Mutating a minibinder against a SiaC family protein

The surface we are looking at belongs to a SiaC family regulatory phosphoprotein domain-containing protein from Marivirga. It is made of helical segments and neighbouring loops, with hydrophobic side chains lying beside polar and acidic ones. Our binder has 65 residues.

The target sequence: MFRMSGTHQRPTVVIDIEKGFFEISGSSIPENPMDVFTPIFDHLNRYMEDPCPVTELHFRLDYFNTSTSKLMLDMIHKMESIKEQNGKDVKIKWFYREADDDMMEIGEDFANLCRLPIEIIPYS

The starting binder: RSRVRFYDADGRLIFVLLLDYDVDRSEFARIFYDYGNPDVDYATVRDDDGEEREVVAADGVVRLV

Predicted structure:
Amino acid sequence: MFRMSGTHQRPTVVIDIEKGFFEISGSSIPENPMDVFTPIFDHLNRYMEDPCPVTELHFRLDYFNTSTSKLMLDMIHKMESIKEQNGKDVKIKWFYREADDDMMEIGEDFANLCRLPIEIIPYS
Amino acid sequence: RSRVRFYDADGRLIFVLLLDYDVDRSEFARIFYDYGNPDVDYATVRDDDGEEREVVAADGVVRLV
């Protein structure tokens, strides 16, 4: 299992390739986005060589910048390729804090940008 | 916080972000050019007041519409 602990500018990242689980949480406004995303894509690219029958990608963010938004879309596109090329199931979940209407609407925007369905889930 | 949506010339949504601060006029150019995507034609910005404003970049000039 791979874990990157977050700061006020960097997200917490959890990757369990044996279970097919990927989560990005917290706040993501890094000054050097590739310090965060290079390890993530290294694990994801290796994982795509032999993905689990079900892969879960979870987003649980409080805020994020342009570089994170672009890189999240890149992650989703790689997940779509798992479904399309390997026929394996992929579940993408967008978690938002209850009453955070802006984050809920952003999750709906991501769902409209992507071919895979994104489940939009409140939490407290 | 500010929600920013980026659109292409056909009005299709390209990507979104949610910033931890309110965007003012002095930052519109920086936000617009940080997206790094050549397909972006315009953006909209919505802050905590709920007012959504259009930001257009043309020939290197960013303006609020």
């Amino acid at each position: 299992m791979f874990r990157m602990s977050g700061t006020h500018q960097r997200p917490t990242v959890v990757i369990d390739i044996e279970k097919g689980f990927f989560e990005i949480s917290g706040s993501s406004i890094p000054e050097n986005p590739m310090d965060v995303f290079t390890p993530i894509f290294d694990h994801l690219n290796r994982y795509m060589e032999d993905p689990c029958p079900v892969t879960e990608l979870h987003f649980r963010l409080d805020y994020f910048n342009t570089s994170t938004s672009k890189l999240m879309l890149d992650m989703i596109h790689k997940m779509e390729s798992i479904k399309e090329q390997n026929g394996k199931d992929v579940k993408i979940k967008w978690f938002y804090r209850e009453a955070d209407d802006d984050m809920m609407e952003i999750g709906e925007d991501f769902a409209n940008l992507c071919r895979l369905p994104i489940e939009i889930i409140p939490y407290s | 916080r500010s929600r920013v949506r980026f659109y292409d010339a056909d009005g299709r949504l390209i990507f979104v972000l949610l910033l931890d601060y309110d965007v003012d006029r002095s930052e519109f150019a920086r936000i617009f050019y940080d997206y790094g995507n050549p397909d972006v034609d315009y953006a909209t910005v919505r802050d905590d007041d709920g007012e959504e404003r259009e930001v257009v970049a043309a020939d290197g000039v960013v303006r609020l519409v």

Every structure here is computed, and every verdict rests on a prediction of the interface, not on a measured affinity. The starting design, our first running best, has no reliably predicted position on the target. Mutations are always in the binder.

1. Isoleucine 14 to glutamine leaves the modelled interface about the same. This puts a polar amide in place of a hydrophobic side chain on the second strand. Neither version settles convincingly on the target, so we have no contacts to compare, and we keep the starting design.

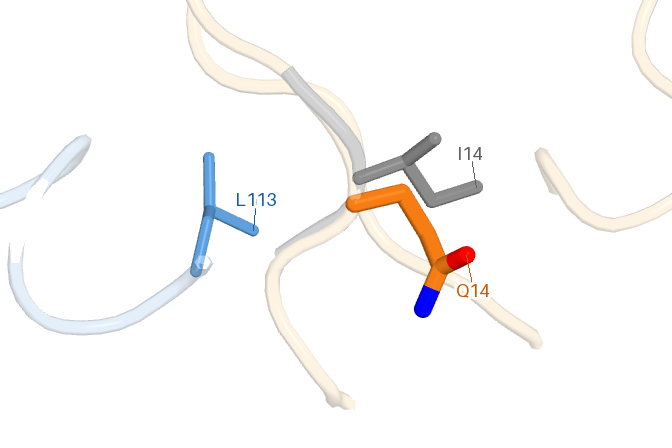
Isoleucine 14 to glutamine beside target Leu113, with the old side chain gray, the new one orange and target residues blue. Only one of the repeated predictions is pictured each time, with dashes for its possible hydrogen bonds; the text goes by what most predictions agree on, which may be fewer bonds.

2. With arginine 3 to isoleucine and glutamate 27 to aspartate, the modelled interface improves. A definite pose appears, in which Ile3, on the first strand, rests against target Asp102 and Ile106. Asp27, in the binder's helix, makes no lasting contact. A branched hydrocarbon plausibly suits Ile106 better than arginine does, but we cannot divide the credit. The pair becomes the running best.

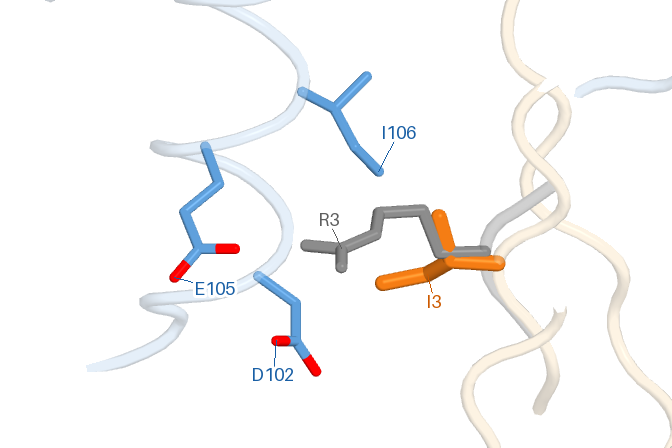
Arginine 3 to isoleucine, with target Asp102, Glu105 and Ile106.

3. Leucine 19 to alanine makes the modelled interface deteriorate. Leu19, on the second strand, lies against target Asn65, and the mutant has no dependable pose. A lone methyl group probably cannot supply the packing that leucine does.

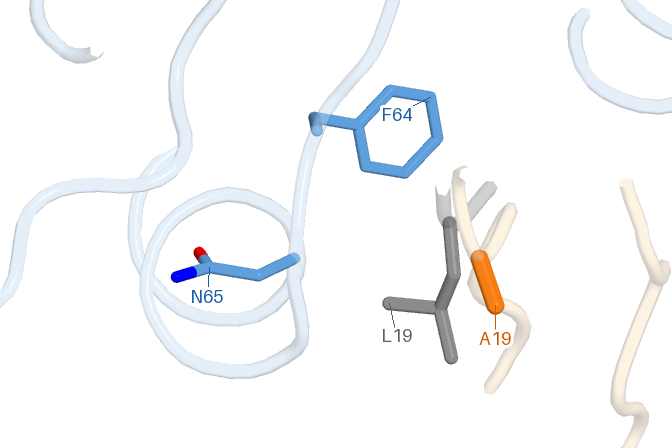
Leucine 19 to alanine, with target Phe64 and Asn65.

4. Next come leucine 19 to methionine and arginine 46 to alanine, and the modelled interface deteriorates. The placement becomes uncertain. Methionine offers target Asn65 a flexible, unbranched chain, while alanine cannot keep the salt bridges from the third strand's Arg46 to target Asp102 and Glu105. Either change could be responsible.

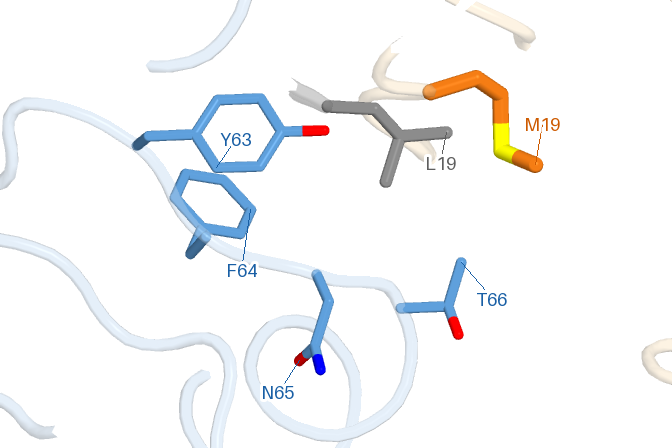
Leucine 19 to methionine, with target Tyr63, Phe64, Asn65 and Thr66.

5. On changing arginine 1 to glycine, we see the modelled interface deteriorate sharply. Arg1, at the binder's tip, leans on target Tyr63 and pairs with Asp100 and Asp102. Glycine has no side chain for either job, and no clear pose remains. The inference is that this acidic corner favors a long, positive residue.

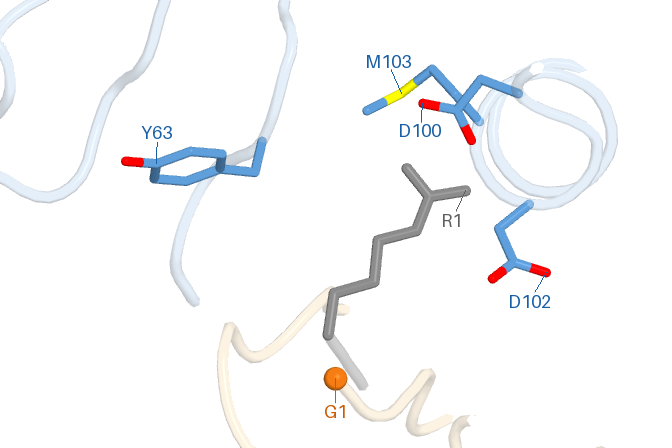
Arginine 1 to glycine, with target Tyr63, Asp100, Asp102 and Met103.

6. Arginine 1 to serine, together with isoleucine 3 to histidine, brings a large deterioration. Serine lacks the charge and reach to pair with target Asp100 and Asp102, and histidine puts a polar ring where Ile3 meets target Ile106. The model cannot place this mutant reliably. Losing Arg1 may be explanation enough, so we learn little about histidine.

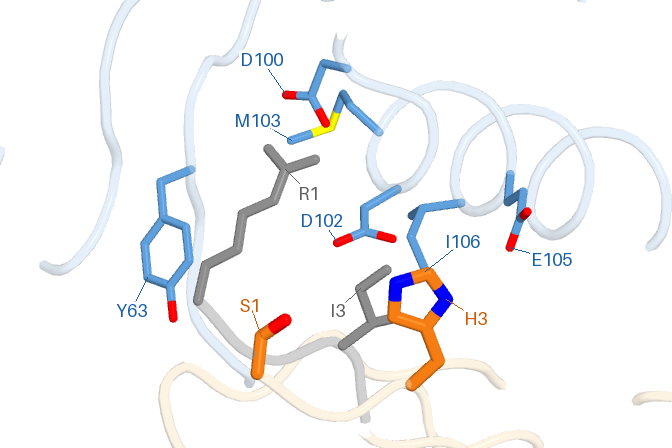
Arginine 1 to serine and isoleucine 3 to histidine, with target Tyr63, Asp100, Asp102, Met103, Glu105 and Ile106.

7. For aspartate 20 to tyrosine with tyrosine 35 to phenylalanine, the modelled interface deteriorates. In the running best, the loop residue Asp20 touches target Tyr63, and Tyr35 reaches from the helix to target Thr66. The mutant's position is unresolved. A bulky ring may crowd the loop, or the missing hydroxyl may matter beside threonine.

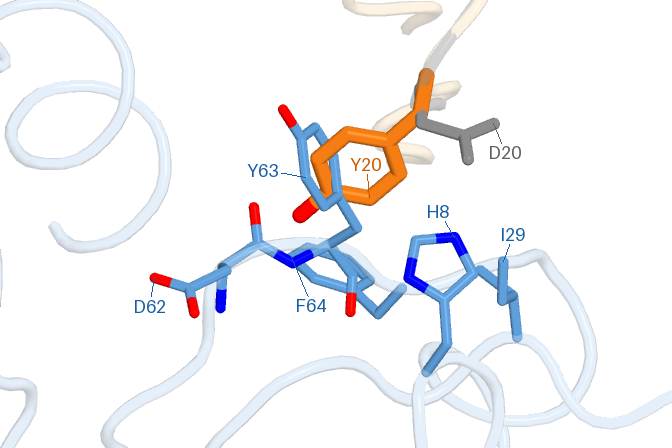
Aspartate 20 to tyrosine, overlaid on the earlier design's pose, with target His8, Ile29, Asp62, Tyr63 and Phe64.

8. We take arginine 5 to methionine, isoleucine 14 to valine and leucine 17 to lysine, and the modelled interface deteriorates greatly. Methionine gives up the first strand's salt bridges to target Glu105 and Asp109. Lysine brings a charge to where Leu17 meets target Thr66, and valine trims a residue that only grazes target Leu73 and Leu113. With no trustworthy pose, the charge changes are suspects, but unproven ones.

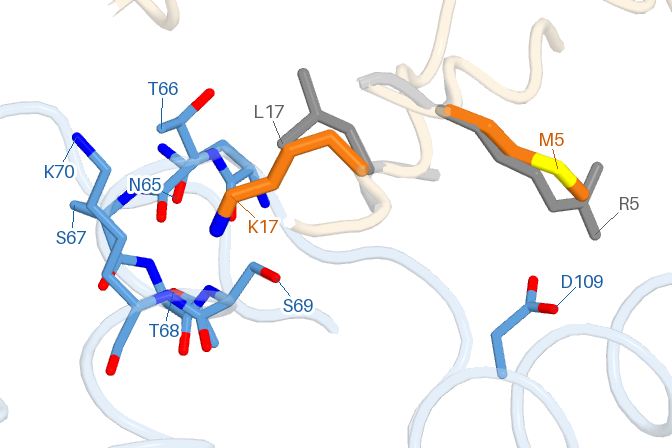
Arginine 5 to methionine and leucine 17 to lysine, overlaid on the earlier design's pose, with target Asn65, Thr66, Ser67, Thr68, Ser69, Lys70 and Asp109.

9. Isoleucine 14 to tyrosine causes the modelled interface to deteriorate. Ile14 merely brushes target Leu73 and Leu113, yet the larger ring leaves the binder without a secure placement. Such light contacts do not explain the result well.

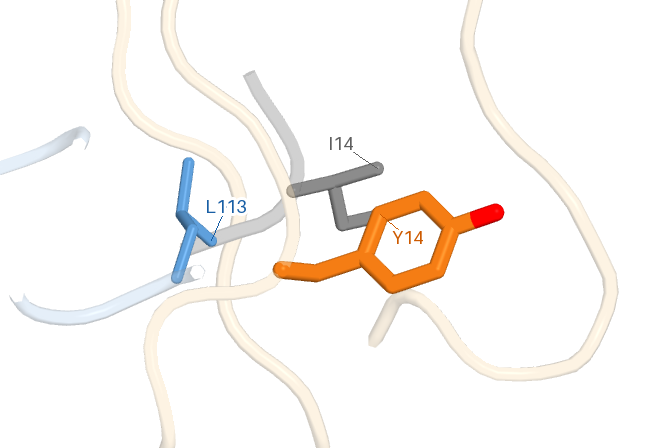
Isoleucine 14 to tyrosine, with target Leu113.

10. Combine isoleucine 3 to tryptophan, leucine 18 to proline and tyrosine 35 to histidine, and the modelled interface deteriorates severely. Leu18, on the second strand, nestles among target Tyr63, Phe64, Met103 and Ile106, and its backbone hydrogen-bonds to that of target Phe64. Proline lacks an amide hydrogen and distorts strands, which could explain why the pose is lost. However, tryptophan also adds bulk by target Asp102 and Ile106, and histidine changes the ring facing target Thr66.

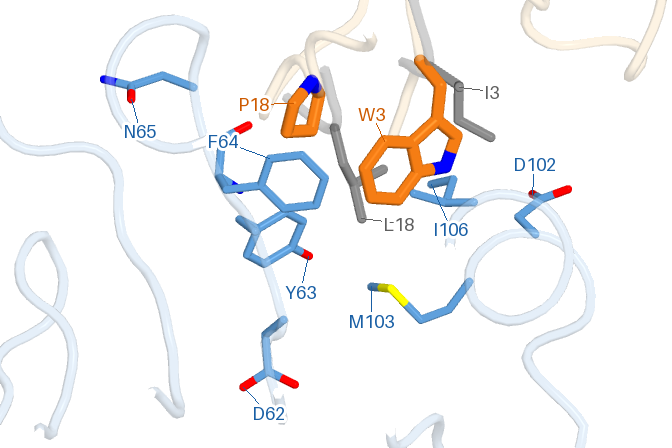
Leucine 18 to proline and isoleucine 3 to tryptophan, overlaid on the earlier design's pose, with target Asp62, Tyr63, Phe64, Asn65, Asp102, Met103 and Ile106.

11. Arginine 1 to asparagine plus leucine 13 to histidine gives a steep deterioration. Neutral asparagine cannot form salt bridges with target Asp100 and Asp102, and histidine replaces a hydrophobic loop residue lying on target Asp109 and Leu113. No firm pose emerges, consistent with the earlier losses of Arg1, though histidine may contribute.

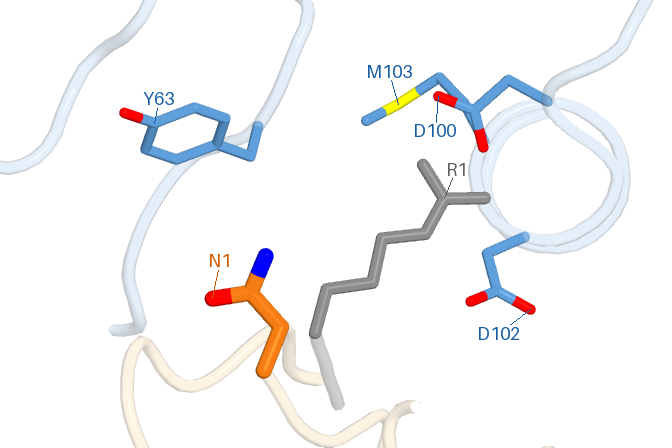
Arginine 1 to asparagine, with target Tyr63, Asp100, Asp102 and Met103.

12. With isoleucine 3 to serine, leucine 13 to arginine and isoleucine 14 to leucine, the modelled interface deteriorates markedly. The binder's position is left in doubt. Ile3 covers target Ile106 and Leu13 covers target Leu113, so their polar replacements probably give up useful hydrophobic packing, even with target Asp109 there to attract an arginine. The milder change at position 14 cannot be judged separately.

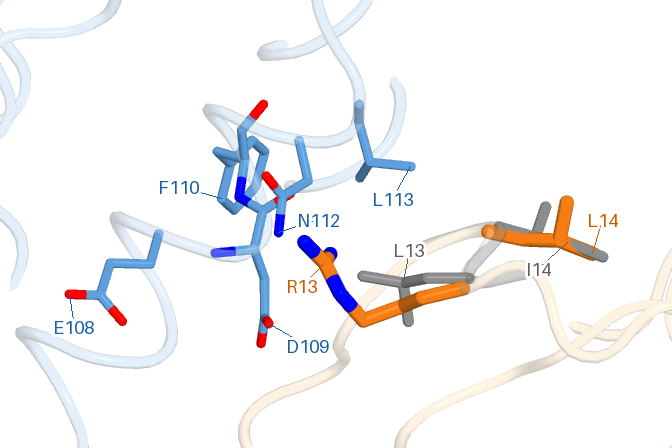
Leucine 13 to arginine and isoleucine 14 to leucine, overlaid on the earlier design's pose, with target Glu108, Asp109, Phe110, Asn112 and Leu113.

13. With phenylalanine 15 to leucine, aspartate 41 to serine and arginine 46 to lysine, the modelled interface improves greatly. On the second strand, Phe15 touches target Thr66, Lys70 and Leu73, whereas Leu15 sits on Ser69 and Lys70. Lys46 keeps the salt bridge to target Asp102 but not to Glu105, and binder Leu17 loses touch with target Thr66. Position 41, on the third strand, makes no steady contact either way. Perhaps the smaller leucine seats the strand more comfortably, but the contacts alone do not explain the gain, and no mutation is isolated. All three enter the running best.

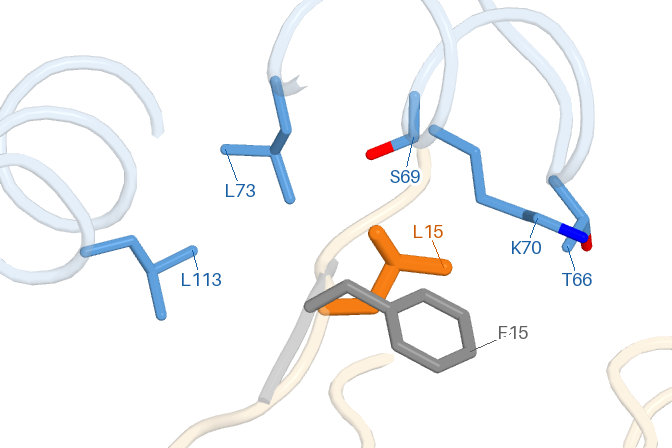
Phenylalanine 15 to leucine, with target Thr66, Ser69, Lys70, Leu73 and Leu113.

14. Leucine 64 to phenylalanine improves the modelled interface. This binder position, on the fifth strand, has no persistent target contact before or after, though binder Leu15 now reaches target Thr66. The effect is presumably indirect, perhaps through packing within the binder. We carry this mutant forward as the running best.

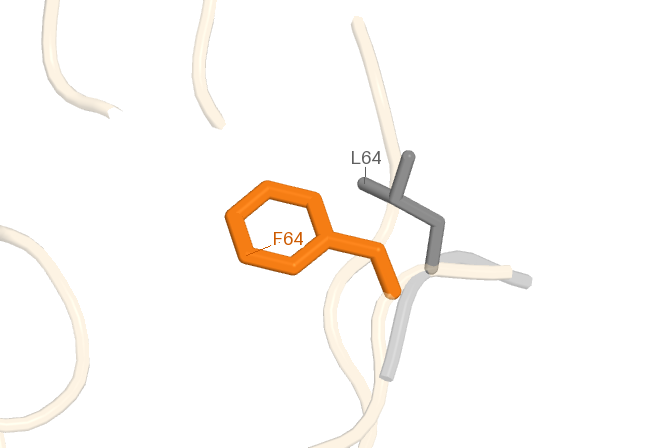
Leucine 64 to phenylalanine in the binder, with no target residue near enough to draw.

15. Under arginine 5 to leucine and leucine 18 to phenylalanine, the modelled interface deteriorates heavily. Leucine cannot maintain the salt bridge to target Asp109. Phenylalanine remains hydrophobic, but may be too large for the space among target Tyr63, Phe64, Met103 and Ile106. The pose becomes unreliable, and we cannot say which change is to blame.

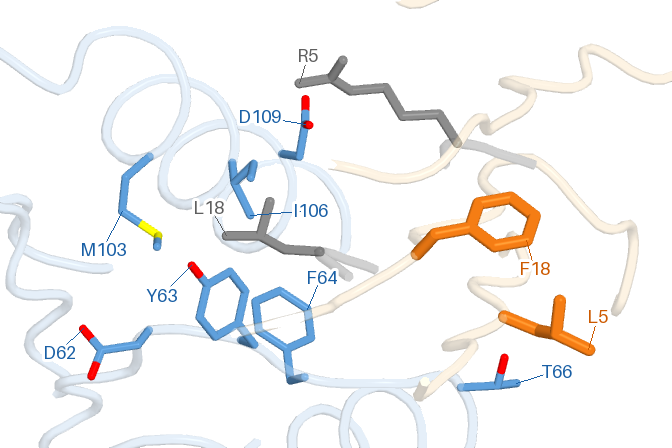
Leucine 18 to phenylalanine and arginine 5 to leucine, overlaid on the earlier design's pose, with target Asp62, Tyr63, Phe64, Thr66, Met103, Ile106 and Asp109.

16. Valine 16 to alanine with leucine 19 to phenylalanine produces a large deterioration. Val16, on the second strand, lies against target Ile106 and Phe110, and its backbone hydrogen-bonds to target Ser69. Alanine could keep that bond but would fill less space, while phenylalanine brings a rigid ring to target Asn65. Either might account for the lack of a settled pose.

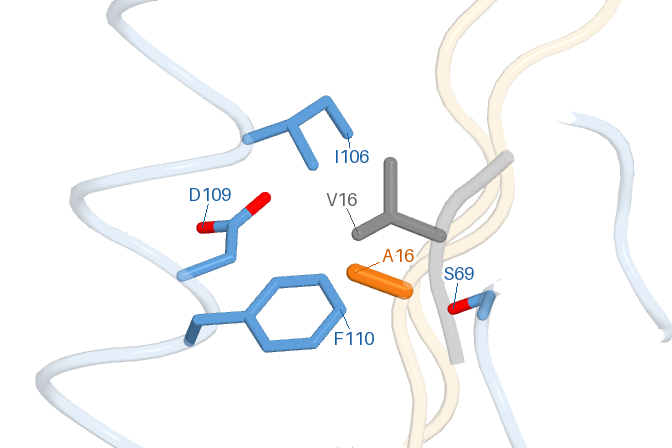
Valine 16 to alanine, with target Ser69, Ile106, Asp109 and Phe110.

The overall best is mutant 14, which carries Ile3, Leu15, Asp27, Ser41, Lys46 and Phe64. Its interface is confidently predicted and greatly improved over the start.

Its sequence: RSIVRFYDADGRLILVLLLDYDVDRSDFARIFYDYGNPDVSYATVKDDDGEEREVVAADGVVRFV

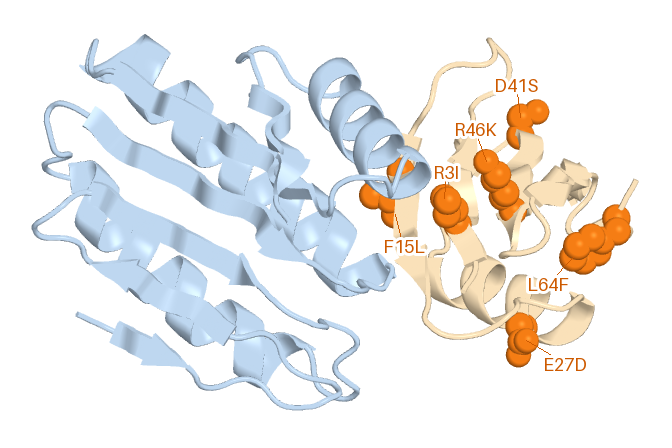
The final complex, with the target pale blue, the binder pale orange and side chains that differ from the start as orange spheres.

So what does this target want? The predictions favor a strand of medium-sized hydrophobic residues, with backbone hydrogen bonds to target Phe64 and Ser69. Binder Leu18 fits among target Tyr63, Phe64, Met103 and Ile106, and Val16 covers target Ile106 and Phe110. Alongside them, Leu15, Leu17 and Leu19 follow the target's stretch from Phe64 to Lys70. Binder Ile3 and Leu13 extend the cover over target Ile106 and Leu113, while Asp20 meets target Tyr63 and Tyr35 meets target Thr66 and Lys70.

At the acidic edge, the predictions favor long, positive side chains: binder Arg1 for target Asp100 and Asp102, Arg5 for Asp109, and Lys46 for Asp102. They argue most directly against stripping away Arg1, shrinking Leu19 to alanine or enlarging Ile14 to tyrosine. Less certainly, because these mutations come in combinations, they disfavor proline or an aromatic ring at binder position 18, polar residues at 3, 13 and 17, alanine at 16, and loss of charge at 5 or 46.